The target is arsenate reductase of the glutaredoxin type, from Gammaproteobacteria; the sequence used may be a single domain of the protein. Enzymes of this class reduce arsenate to arsenite. The binder is a 93-residue minibinder.

Target sequence: MYLDEKLEKNFLKEIIQKLGMSPRDLLRTGESAYKENNLKDSNISEEEIINLMIEYPKLIERPIYVKGSKAIVGRPPENVLKII

Starting binder sequence: GLNKVEIEFKANGKTYTIEGDVDVKKHKAKNAKVKVDGKEVKLSEDDLDALSEPKPVKAPRKLDDKKPDELDIFYFLSNGQAYQTKPKIKLKQ

Predicted complex (target, then binder):
């Protein structure tokens, strides 16, 4: 594969750290990958959730606004005003 | 004091504007509104999902803590890409 455009894991971890959320709280539970990977199971570790987000980026809630050391999920979109 | 802030970005062929009165020191906002192509709207969860779905993107950029005043919006695509856009921020005072 001459182009690997997969989401870089440390990049995702940095965003999650700035959000101050657990990886589980960032999951989109309506995605097919959520059901197919049995993510309702509370025993799935945070590292495995992150690995699944890398494999299935649609699992990641978005958009995400990032400014400096802070980040916020843009749902509702007005949340961006909280980090300006 | 409160500053009038306008944040503008493009997605899905439309121009989005988020406005509000912001206390920059306290990171608090009031009178927030969202406009699409100049018209004030309330976006549903379905609207937000459609907004977040893939557009052609450039390769993801690494986060750069050395530029703390830059605002980035990140979207995550099914093909494994994360794309970044830099909204325009205007202070109307």
């Amino acid at each position: 594969m001459y182009l690997d455009e997969k989401l870089e894991k440390n990049f995702l971890k940095e965003i999650i750290q700035k959000l101050g959320m657990s990886p589980r709280d960032l999951l989109r539970t309506g995605e097919s990958a959520y059901k197919e990977n049995n993510l309702k199971d509370s025993n799935i570790s945070e590292e495995e959730i992150i690995n699944l987000m890398i494999e299935y980026p649609k699992l990641i809630e978005r958009p995400i606004y990032v400014k400096g050391s802070k980040a916020i999920v843009g749902r509702p979109p007005e949340n961006v005003l909280k980090i300006i | 004091g409160l500053n009038k802030v306008e944040i503008e970005f493009k997605a899905n062929g439309k121009t989005y504007t988020i406005e509000g009165d912001v206390d920059v020191k306290k990171h608090k906002a009031k009178n927030a509104k969202v406009k699409v192509d100049g018209k004030e709207v309330k976006l549903s969860e379905d609207d937000l999902d459609a907004l977040s779905e893939p557009k052609p993107v450039k390769a993801p950029r690494k986060l750069d803590d050395k530029k703390p005043d830059e605002l980035d919006i990140f979207y995550f695509l099914s093909n494994g890409q994360a794309y970044q856009t830099k909204p325009k921020i205007k202070l109307k005072q």

All complexes described here are computed models, and every verdict on binding comes from the predicted structures and the scores of their interfaces, not from measurement.

The site on the target combines greasy and charged surface. One hydrophobic patch is formed by Pro77, Val80, Leu81 and Ile84, and another by Leu7, Phe11 and Ile15, with the strand Ile64 to Val66 between them. Basic residues, notably Arg28, Arg62, Arg75, Lys18 and Lys58, lie around these patches, as do the acids Glu5, Glu8, Glu14, Glu61 and Glu78. In the starting model, binder strands 1 to 3 cover the first patch, helix 1 faces the arginines, and strand 5 with the loop after it runs along the target strand towards Phe11. The starting design is the first baseline.

Variant 1: I7L+D69Q

I7L+D69Q on the target: probable impairment, by prediction. The baseline is unchanged. Binder residue 7, in strand 1, rests on the target's Val80 and Ile84 as either isoleucine or leucine. Residue 69, in a loop, only grazes target Lys67 before and after. Elsewhere, binder Leu48 loses a backbone hydrogen bond to target Arg75. The local contacts do not explain the drop, and the two swaps cannot be separated.

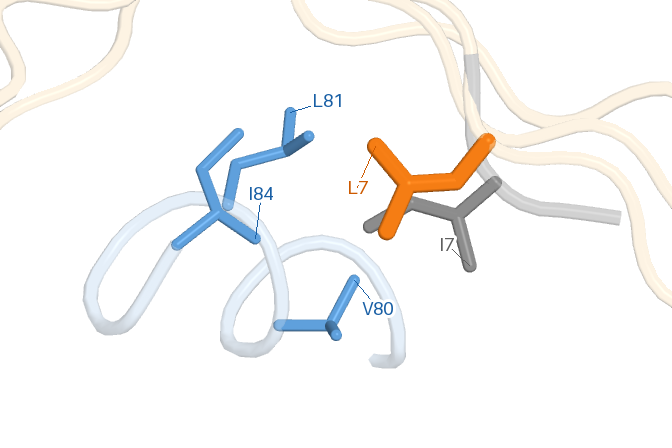
Close-up of I7L, with the old side chain in gray, the new one in orange and target residues Val80, Leu81 and Ile84 in blue. These views use one predicted model apiece and draw its polar contacts as dashes; some don't hold up in repeat predictions, and the text doesn't count them.

Variant 2: F76W

Mutant: F76W; predicted classification: affinity-neutral. The baseline stays. Phe76, in the loop after strand 5, sits against the target's Leu7, Ile60 and Ile64. Trp76 keeps Leu7 and Ile64, adds Phe11, Ile15 and Arg62, and makes a backbone hydrogen bond to Arg62. Meanwhile, binder Leu48 and Ser52 both lose hydrogen bonds to target Arg75. A plausible reading is that the larger aromatic surface is offset by these losses.

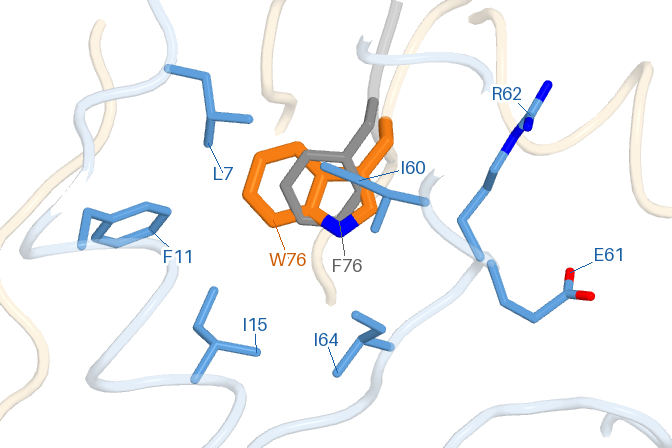
Close-up of F76W beside target residues Leu7, Phe11, Ile15, Ile60, Glu61, Arg62 and Ile64.

Variant 3: D49W

The D49W variant is scored against the baseline. Its predicted binding is judged far worse, so the baseline stays. Asp49, in helix 1, forms salt bridges with the target's Arg28 and Arg75. The model of the variant places the binder too uncertainly for new contacts to be read. The likely cause is charge: neutral tryptophan cannot pair with two arginines as aspartate does.

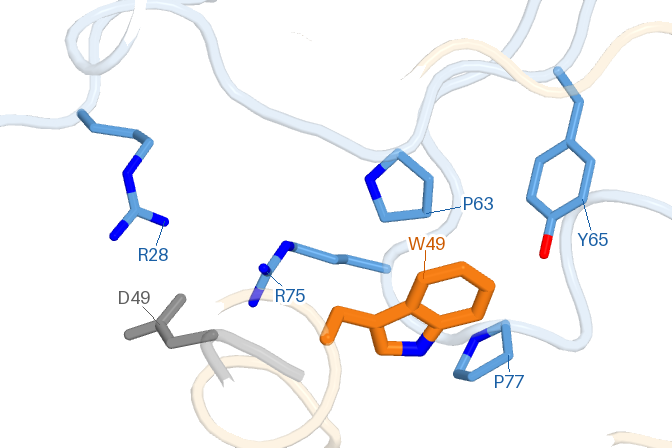
Close-up of D49W, laid onto the earlier design's pose, near target residues Arg28, Pro63, Tyr65, Arg75 and Pro77.

Variant 4: D49W+R61A

With D49W+R61A, the predicted affinity of the binder for the target falls. The baseline is kept. Here Trp49 has a readable position, lying against target Arg62, but the salt bridges of Asp49 to Arg28 and Arg75 are gone. Binder residue 61, in a loop, has no steady target contact as arginine and only brushes Glu8 and Phe11 as alanine. Binder Gly80 also loses its backbone pairing with target Leu7. The missing negative charge at 49 probably contributes, though the pair does not isolate it.

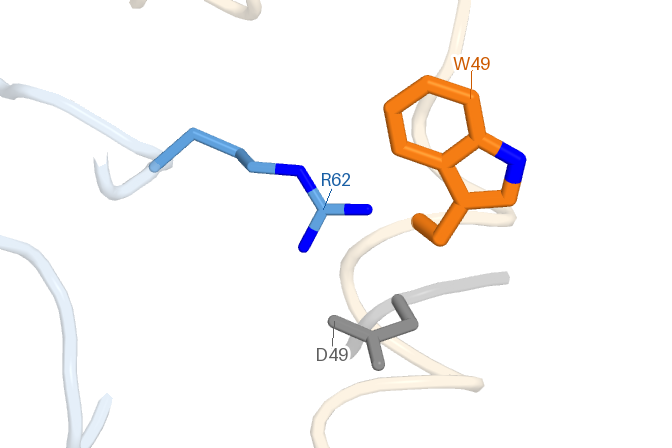
Close-up of D49W, with the old binder laid onto the new pose, near target residue Arg62.

Variant 5: E53A

The E53A variant, set against the baseline, is predicted to be a weaker binder of the target. It is not carried forward. Glu53, in the loop after helix 1, forms a salt bridge with target Arg62; Ala53 touches nothing steadily. Binder Asp49 picks up a salt bridge to Arg62, but Ser52 loses its contacts with Arg62 and Arg75. Removing an acid that faces a basic residue is the likely reason.

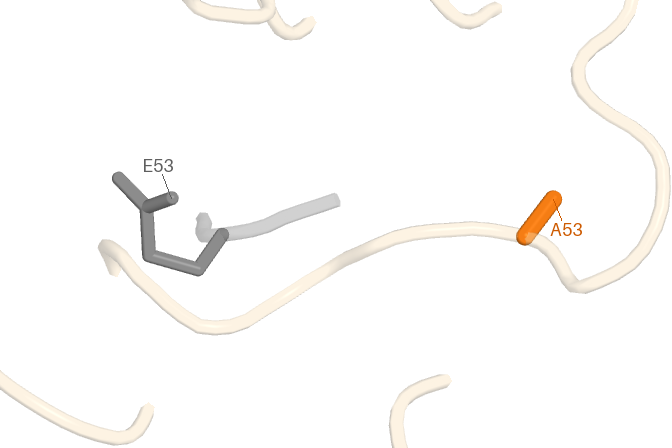
Close-up of E53A, with the old binder laid onto the new pose and no target residue near enough to be drawn.

Variant 6: L48F+S52G

L48F+S52G / the target: predicted unfavorable. The baseline stays. Leu48, in helix 1, lies against the target's Arg75 and Pro77 and makes a backbone hydrogen bond to Arg75. Phe48 keeps both neighbors and adds Pro63, but that hydrogen bond disappears. Ser52, in the following loop, touches Arg62 and hydrogen-bonds to Arg75, while Gly52 does neither. Lost polar contact with Arg75 may outweigh the added aromatic surface; the share of each swap is unknown.

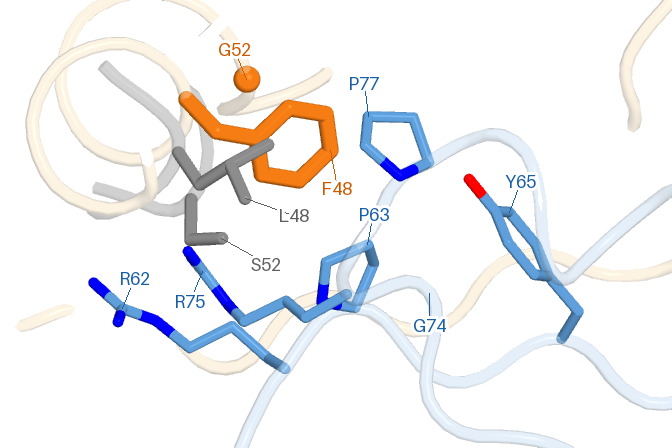
Close-up of L48F and S52G near target residues Arg62, Pro63, Tyr65, Gly74, Arg75 and Pro77.

Variant 7: E45D

E45D on the target: probable improvement, by prediction. This variant becomes the baseline. Residue 45, in helix 1, forms a salt bridge with target Arg75 as glutamate. Asp45 preserves it and adds a backbone hydrogen bond to the same arginine, while binder Leu48 and Ser52 give up theirs. The shorter acid keeps the needed charge and perhaps lets the helix sit better against Arg75.

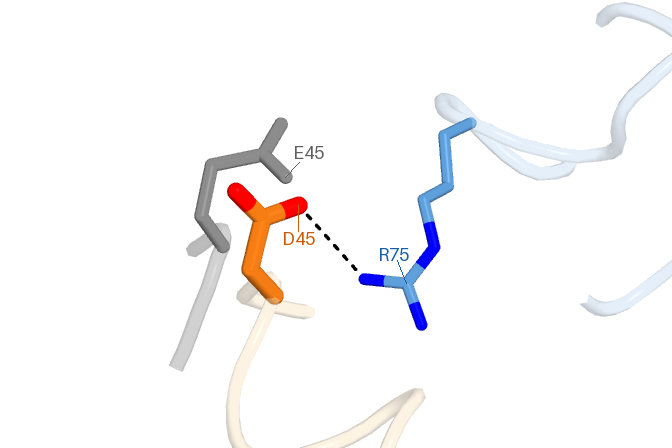
Close-up of E45D facing target residue Arg75.

Variant 8: V34F+D65E+I73V

Mutant: V34F+D65E+I73V; predicted classification: strongly affinity-reducing. The E45D baseline stays. Val34, in strand 4, contacts the target's Pro77 and Glu78. Asp65, in a loop, pairs with Lys18 but lies close to the like-charged Glu14. Ile73, in strand 5, covers Tyr65. The model gives no dependable placement for any replacement. Phenylalanine's bulk at 34 is one possible cause, but three swaps together leave the question open.

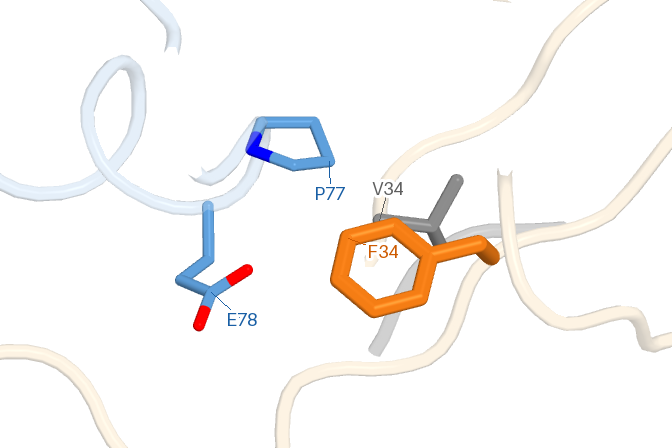
Close-up of V34F near target residues Pro77 and Glu78.

Variant 9: S52V

The S52V variant is scored against the baseline. Its predicted binding is judged equivalent, and the baseline is retained. In the current model Ser52, in the loop after helix 1, only grazes target Arg62, and Val52 has no steady contact at all. Binder Asp49 now comes near target Glu61, a like charge. With so little contact to lose, a neutral result is unsurprising.

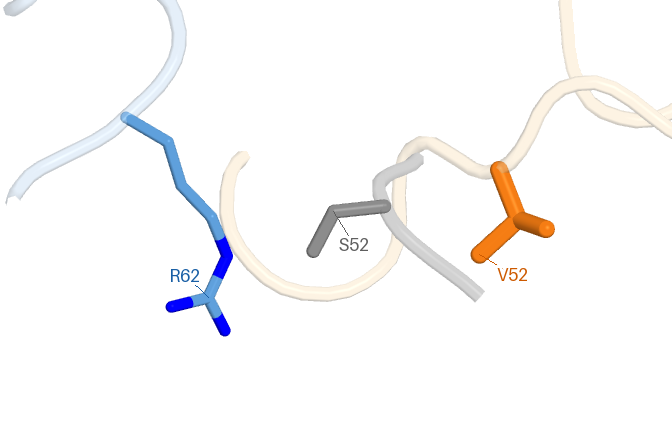
Close-up of S52V near target residue Arg62.

Variant 10: N79D+Q84N

With N79D+Q84N, the predicted affinity of the binder for the target rises. Both swaps join the baseline. Residue 79 is in the loop after strand 5 and residue 84 in strand 6; neither has a steady target contact before or after. Elsewhere, binder Phe76 gains contact with target Pro57, while Asp49 comes near the like-charged Glu61. These small shifts do not clearly explain the gain, and neither swap can be credited alone.

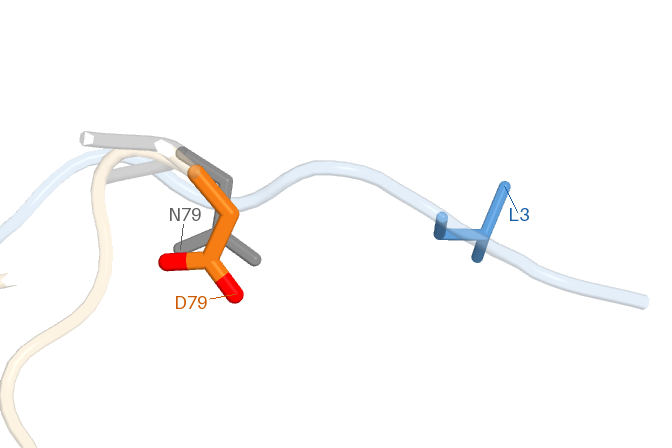
Close-up of N79D near target residue Leu3.

Variant 11: L48Y+R61L

The L48Y+R61L variant, set against the baseline, is predicted to be a much weaker binder of the target. It is dropped. Tyr48 covers the target's Arg75 and Pro77 just as Leu48 does. Arg61, which in this baseline forms salt bridges with Glu5 and Glu8, becomes a leucine that merely lies against Glu5. Binder Asp45 also loses its contacts with Arg75, and Asp49 its salt bridge with Arg28. Loss of charge pairing is the probable theme, though the swaps are not separated.

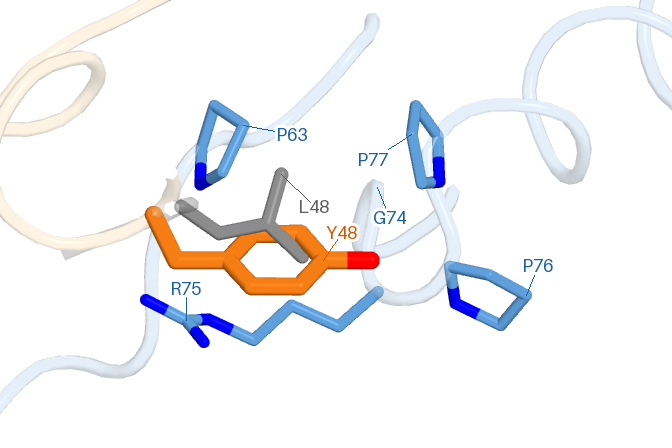
Close-up of L48Y near target residues Pro63, Gly74, Arg75, Pro76 and Pro77.

Variant 12: F74Y+S78G+A82P

F74Y+S78G+A82P / the target: predicted favorable. All three enter the baseline. Tyr74, in strand 5, keeps every contact of Phe74: the target's Phe11, Ile15 and Val66, plus backbone pairing with Ile64. In the loop that follows, Gly78 only skims Lys58, which Ser78 had touched more fully, while Pro82 settles against Phe11, which Ala82 had barely reached. Binder Leu77 and Asp49 also gain contact with Arg62. Proline's larger nonpolar surface may help, but the trio hides individual effects.

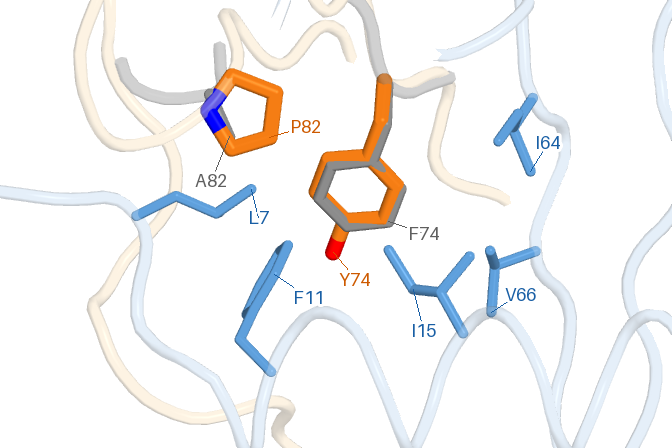
Close-up of F74Y and A82P near target residues Leu7, Phe11, Ile15, Ile64 and Val66.

Variant 13: T85V

T85V on the target: probable improvement, by prediction. The swap joins the baseline. Residue 85, in strand 6, has no steady target contact as threonine or valine. At a distance, binder Asp49 and Tyr75 come to rest on target Arg62 and Phe76 on Phe11, while His27 and Leu43 lose contacts with Lys70 and Pro77. Any benefit is therefore indirect, and the contacts do not show how it arises.

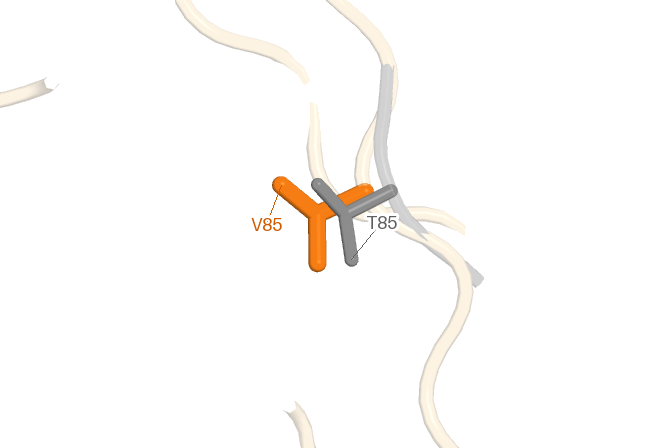
Close-up of T85V, with no target residue near enough to be drawn.

Variant 14: A32S

Mutant: A32S; predicted classification: affinity-reducing. The baseline stays. Residue 32, in the loop before strand 4, lies against target Glu78 as alanine and as serine. The differences are elsewhere: binder Asp49 and Tyr75 come off Arg62, and Phe76 comes off Phe11. Serine's added polarity brings no new contact here, and how it would disturb those distant residues is unclear.

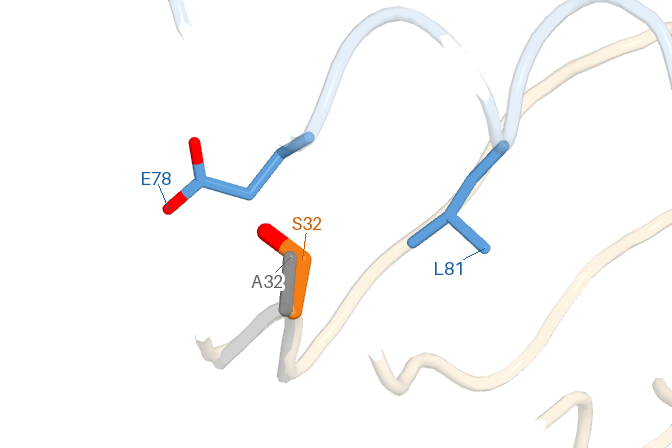
Close-up of A32S near target residues Glu78 and Leu81.

Variant 15: R61Q+L77H

The R61Q+L77H variant is scored against the baseline. Its predicted binding is judged far worse, and the baseline holds. Arg61 has a salt bridge with target Glu8. Gln61 instead hydrogen-bonds to the backbone of Lys6 and Glu8 and touches Leu7 and Phe11. Leu77, in the loop after strand 5, covers Arg62, whereas His77 only brushes Pro57 and Lys58. Binder Asp49 also leaves Arg62. Glutamine's lack of charge may matter more than its new contacts, but the swaps come as a pair.

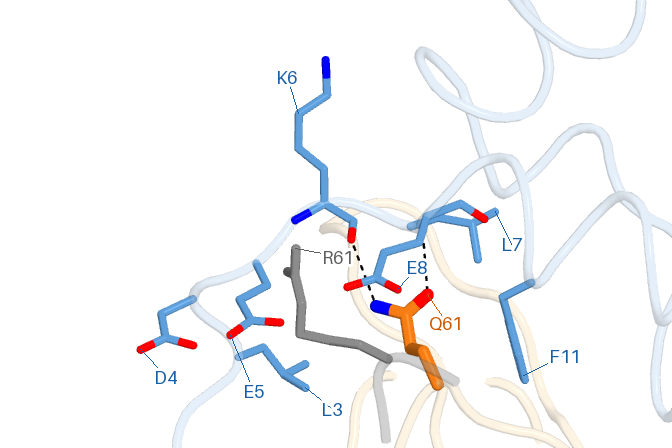
Close-up of R61Q near target residues Leu3, Asp4, Glu5, Lys6, Leu7, Glu8 and Phe11.

Variant 16: F9Y+A32Y

With F9Y+A32Y, the predicted affinity of the binder for the target falls sharply. The baseline stays. Residue 9, in strand 1, only grazes target Tyr65 in either form. Tyr32 keeps Glu78 and adds Leu81, yet neighboring binder Val34 loses both Pro77 and Glu78. The much larger side chain at 32 may be crowding Val34 out, although F9Y cannot be excluded as a contributor.

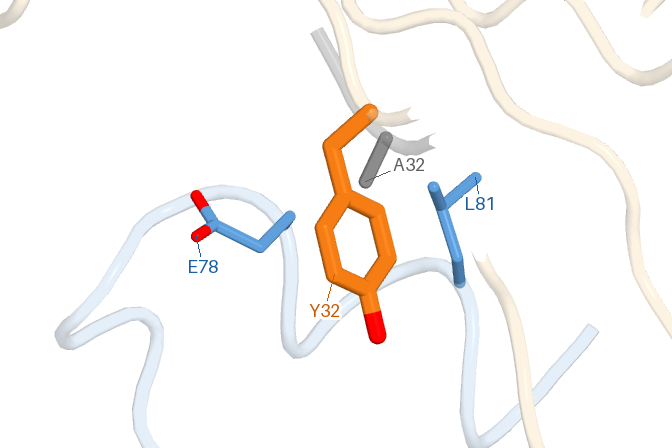
Close-up of A32Y near target residues Glu78 and Leu81.

Variant 17: L77F

The L77F variant, set against the baseline, is predicted to be a weaker binder of the target. It is not kept. Phe77 still covers target Arg62 and extends to Lys58. Binder Ser52 gains a hydrogen bond to Arg62, but Asp49 loses its backbone hydrogen bond and its packing there. The bulkier ring possibly disturbs the arrangement around Arg62.

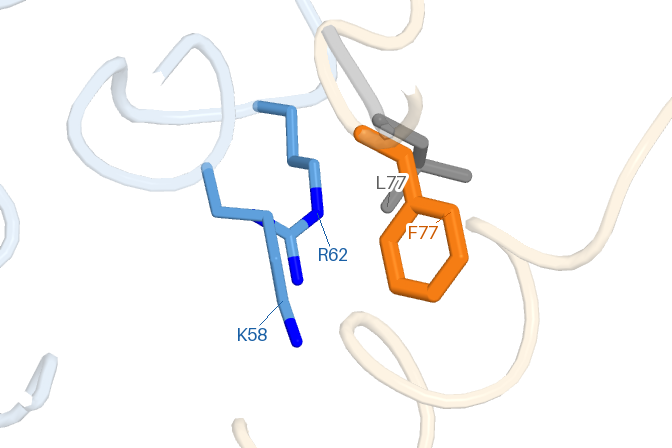
Close-up of L77F near target residues Lys58 and Arg62.

Variant 18: D49E

D49E / the target: predicted strongly unfavorable. The baseline stays. Glu49 retains the salt bridges to the target's Arg28 and Arg75, but the backbone hydrogen bond to Arg62 and the packing on it vanish. Binder Leu48 also leaves Arg75, and Tyr75 leaves Arg62. Since the charge is unchanged, the longer side chain is the likely problem.

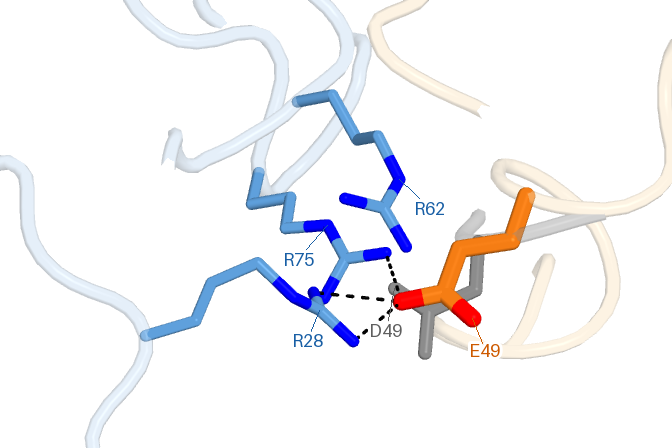
Close-up of D49E near target residues Arg28, Arg62 and Arg75.

Variant 19: L48A+R61W+P68I

L48A+R61W+P68I on the target: probable severe impairment, by prediction. The baseline stands. Ala48 no longer reaches the target's Arg75 or Pro77. Trp61 gives up the salt bridge with Glu8 and only skims Phe11. Ile68, in a loop, gains a backbone hydrogen bond to Lys67. Binder Asp45 and Asp49 also lose salt bridges to Arg75 and Arg28. Lost nonpolar cover and lost charge both fit the result, without showing which dominates.

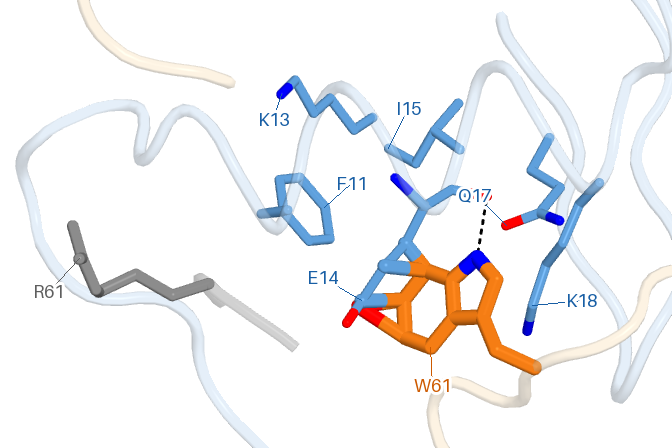
Close-up of R61W, with the old binder laid onto the new pose, near target residues Phe11, Lys13, Glu14, Ile15, Gln17 and Lys18.

The best design overall

The T85V variant remains the best design. It carries E45D, N79D, Q84N, F74Y, S78G, A82P and T85V, and is predicted to bind far better than the start, with a confidently modelled interface.

Final binder sequence: GLNKVEIEFKANGKTYTIEGDVDVKKHKAKNAKVKVDGKEVKLSDDDLDALSEPKPVKAPRKLDDKKPDELDIYYFLGDGQPYNVKPKIKLKQ

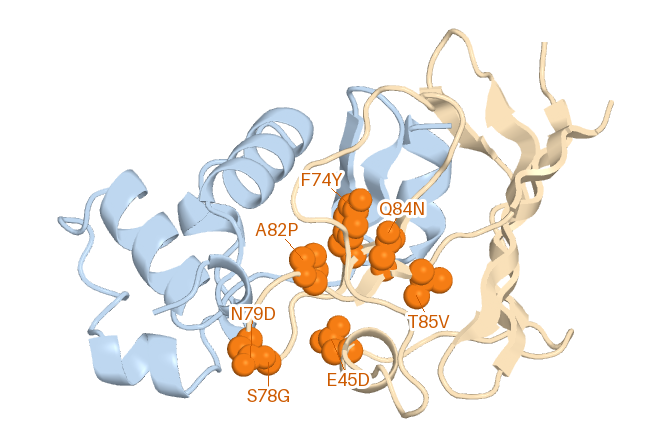
The whole final complex, with the target in pale blue, the binder in pale orange and the side chains that differ from the start as orange spheres.

What this target wants from a binder

The predictions favor short acids on helix 1 facing the target's arginines. Aspartate at 49 is the clearest case: tryptophan and even glutamate score far worse alone. Aspartate also beats glutamate at 45, and Glu53 is worth keeping opposite Arg62.

Against Pro77, Val80, Leu81 and Ile84, they favor compact nonpolar residues. Ala32 should stay small, since serine alone is worse and tyrosine, tested with F9Y, far worse. Leu48 looks preferable to phenylalanine, tyrosine or alanine, and Val34 and Ile7 are best left alone, but all of these were tested only in combinations.

Near Phe11 and Arg62, an aromatic residue at 76 suits the site, with phenylalanine and tryptophan equivalent. Leucine at 77 is favored over phenylalanine; tyrosine at 74 and proline at 82 are acceptable within a favorable trio. Arg61 appears useful near Glu5 and Glu8: alanine, leucine, glutamine and tryptophan all appear in weaker variants, though never alone. Position 52 tolerates valine.

The main things to avoid are removing charge opposite the arginines, adding bulk at 32 or 77, and assuming that more contacts mean better predicted binding. Gains from positions without target contact, such as 85, are worth testing but remain unexplained.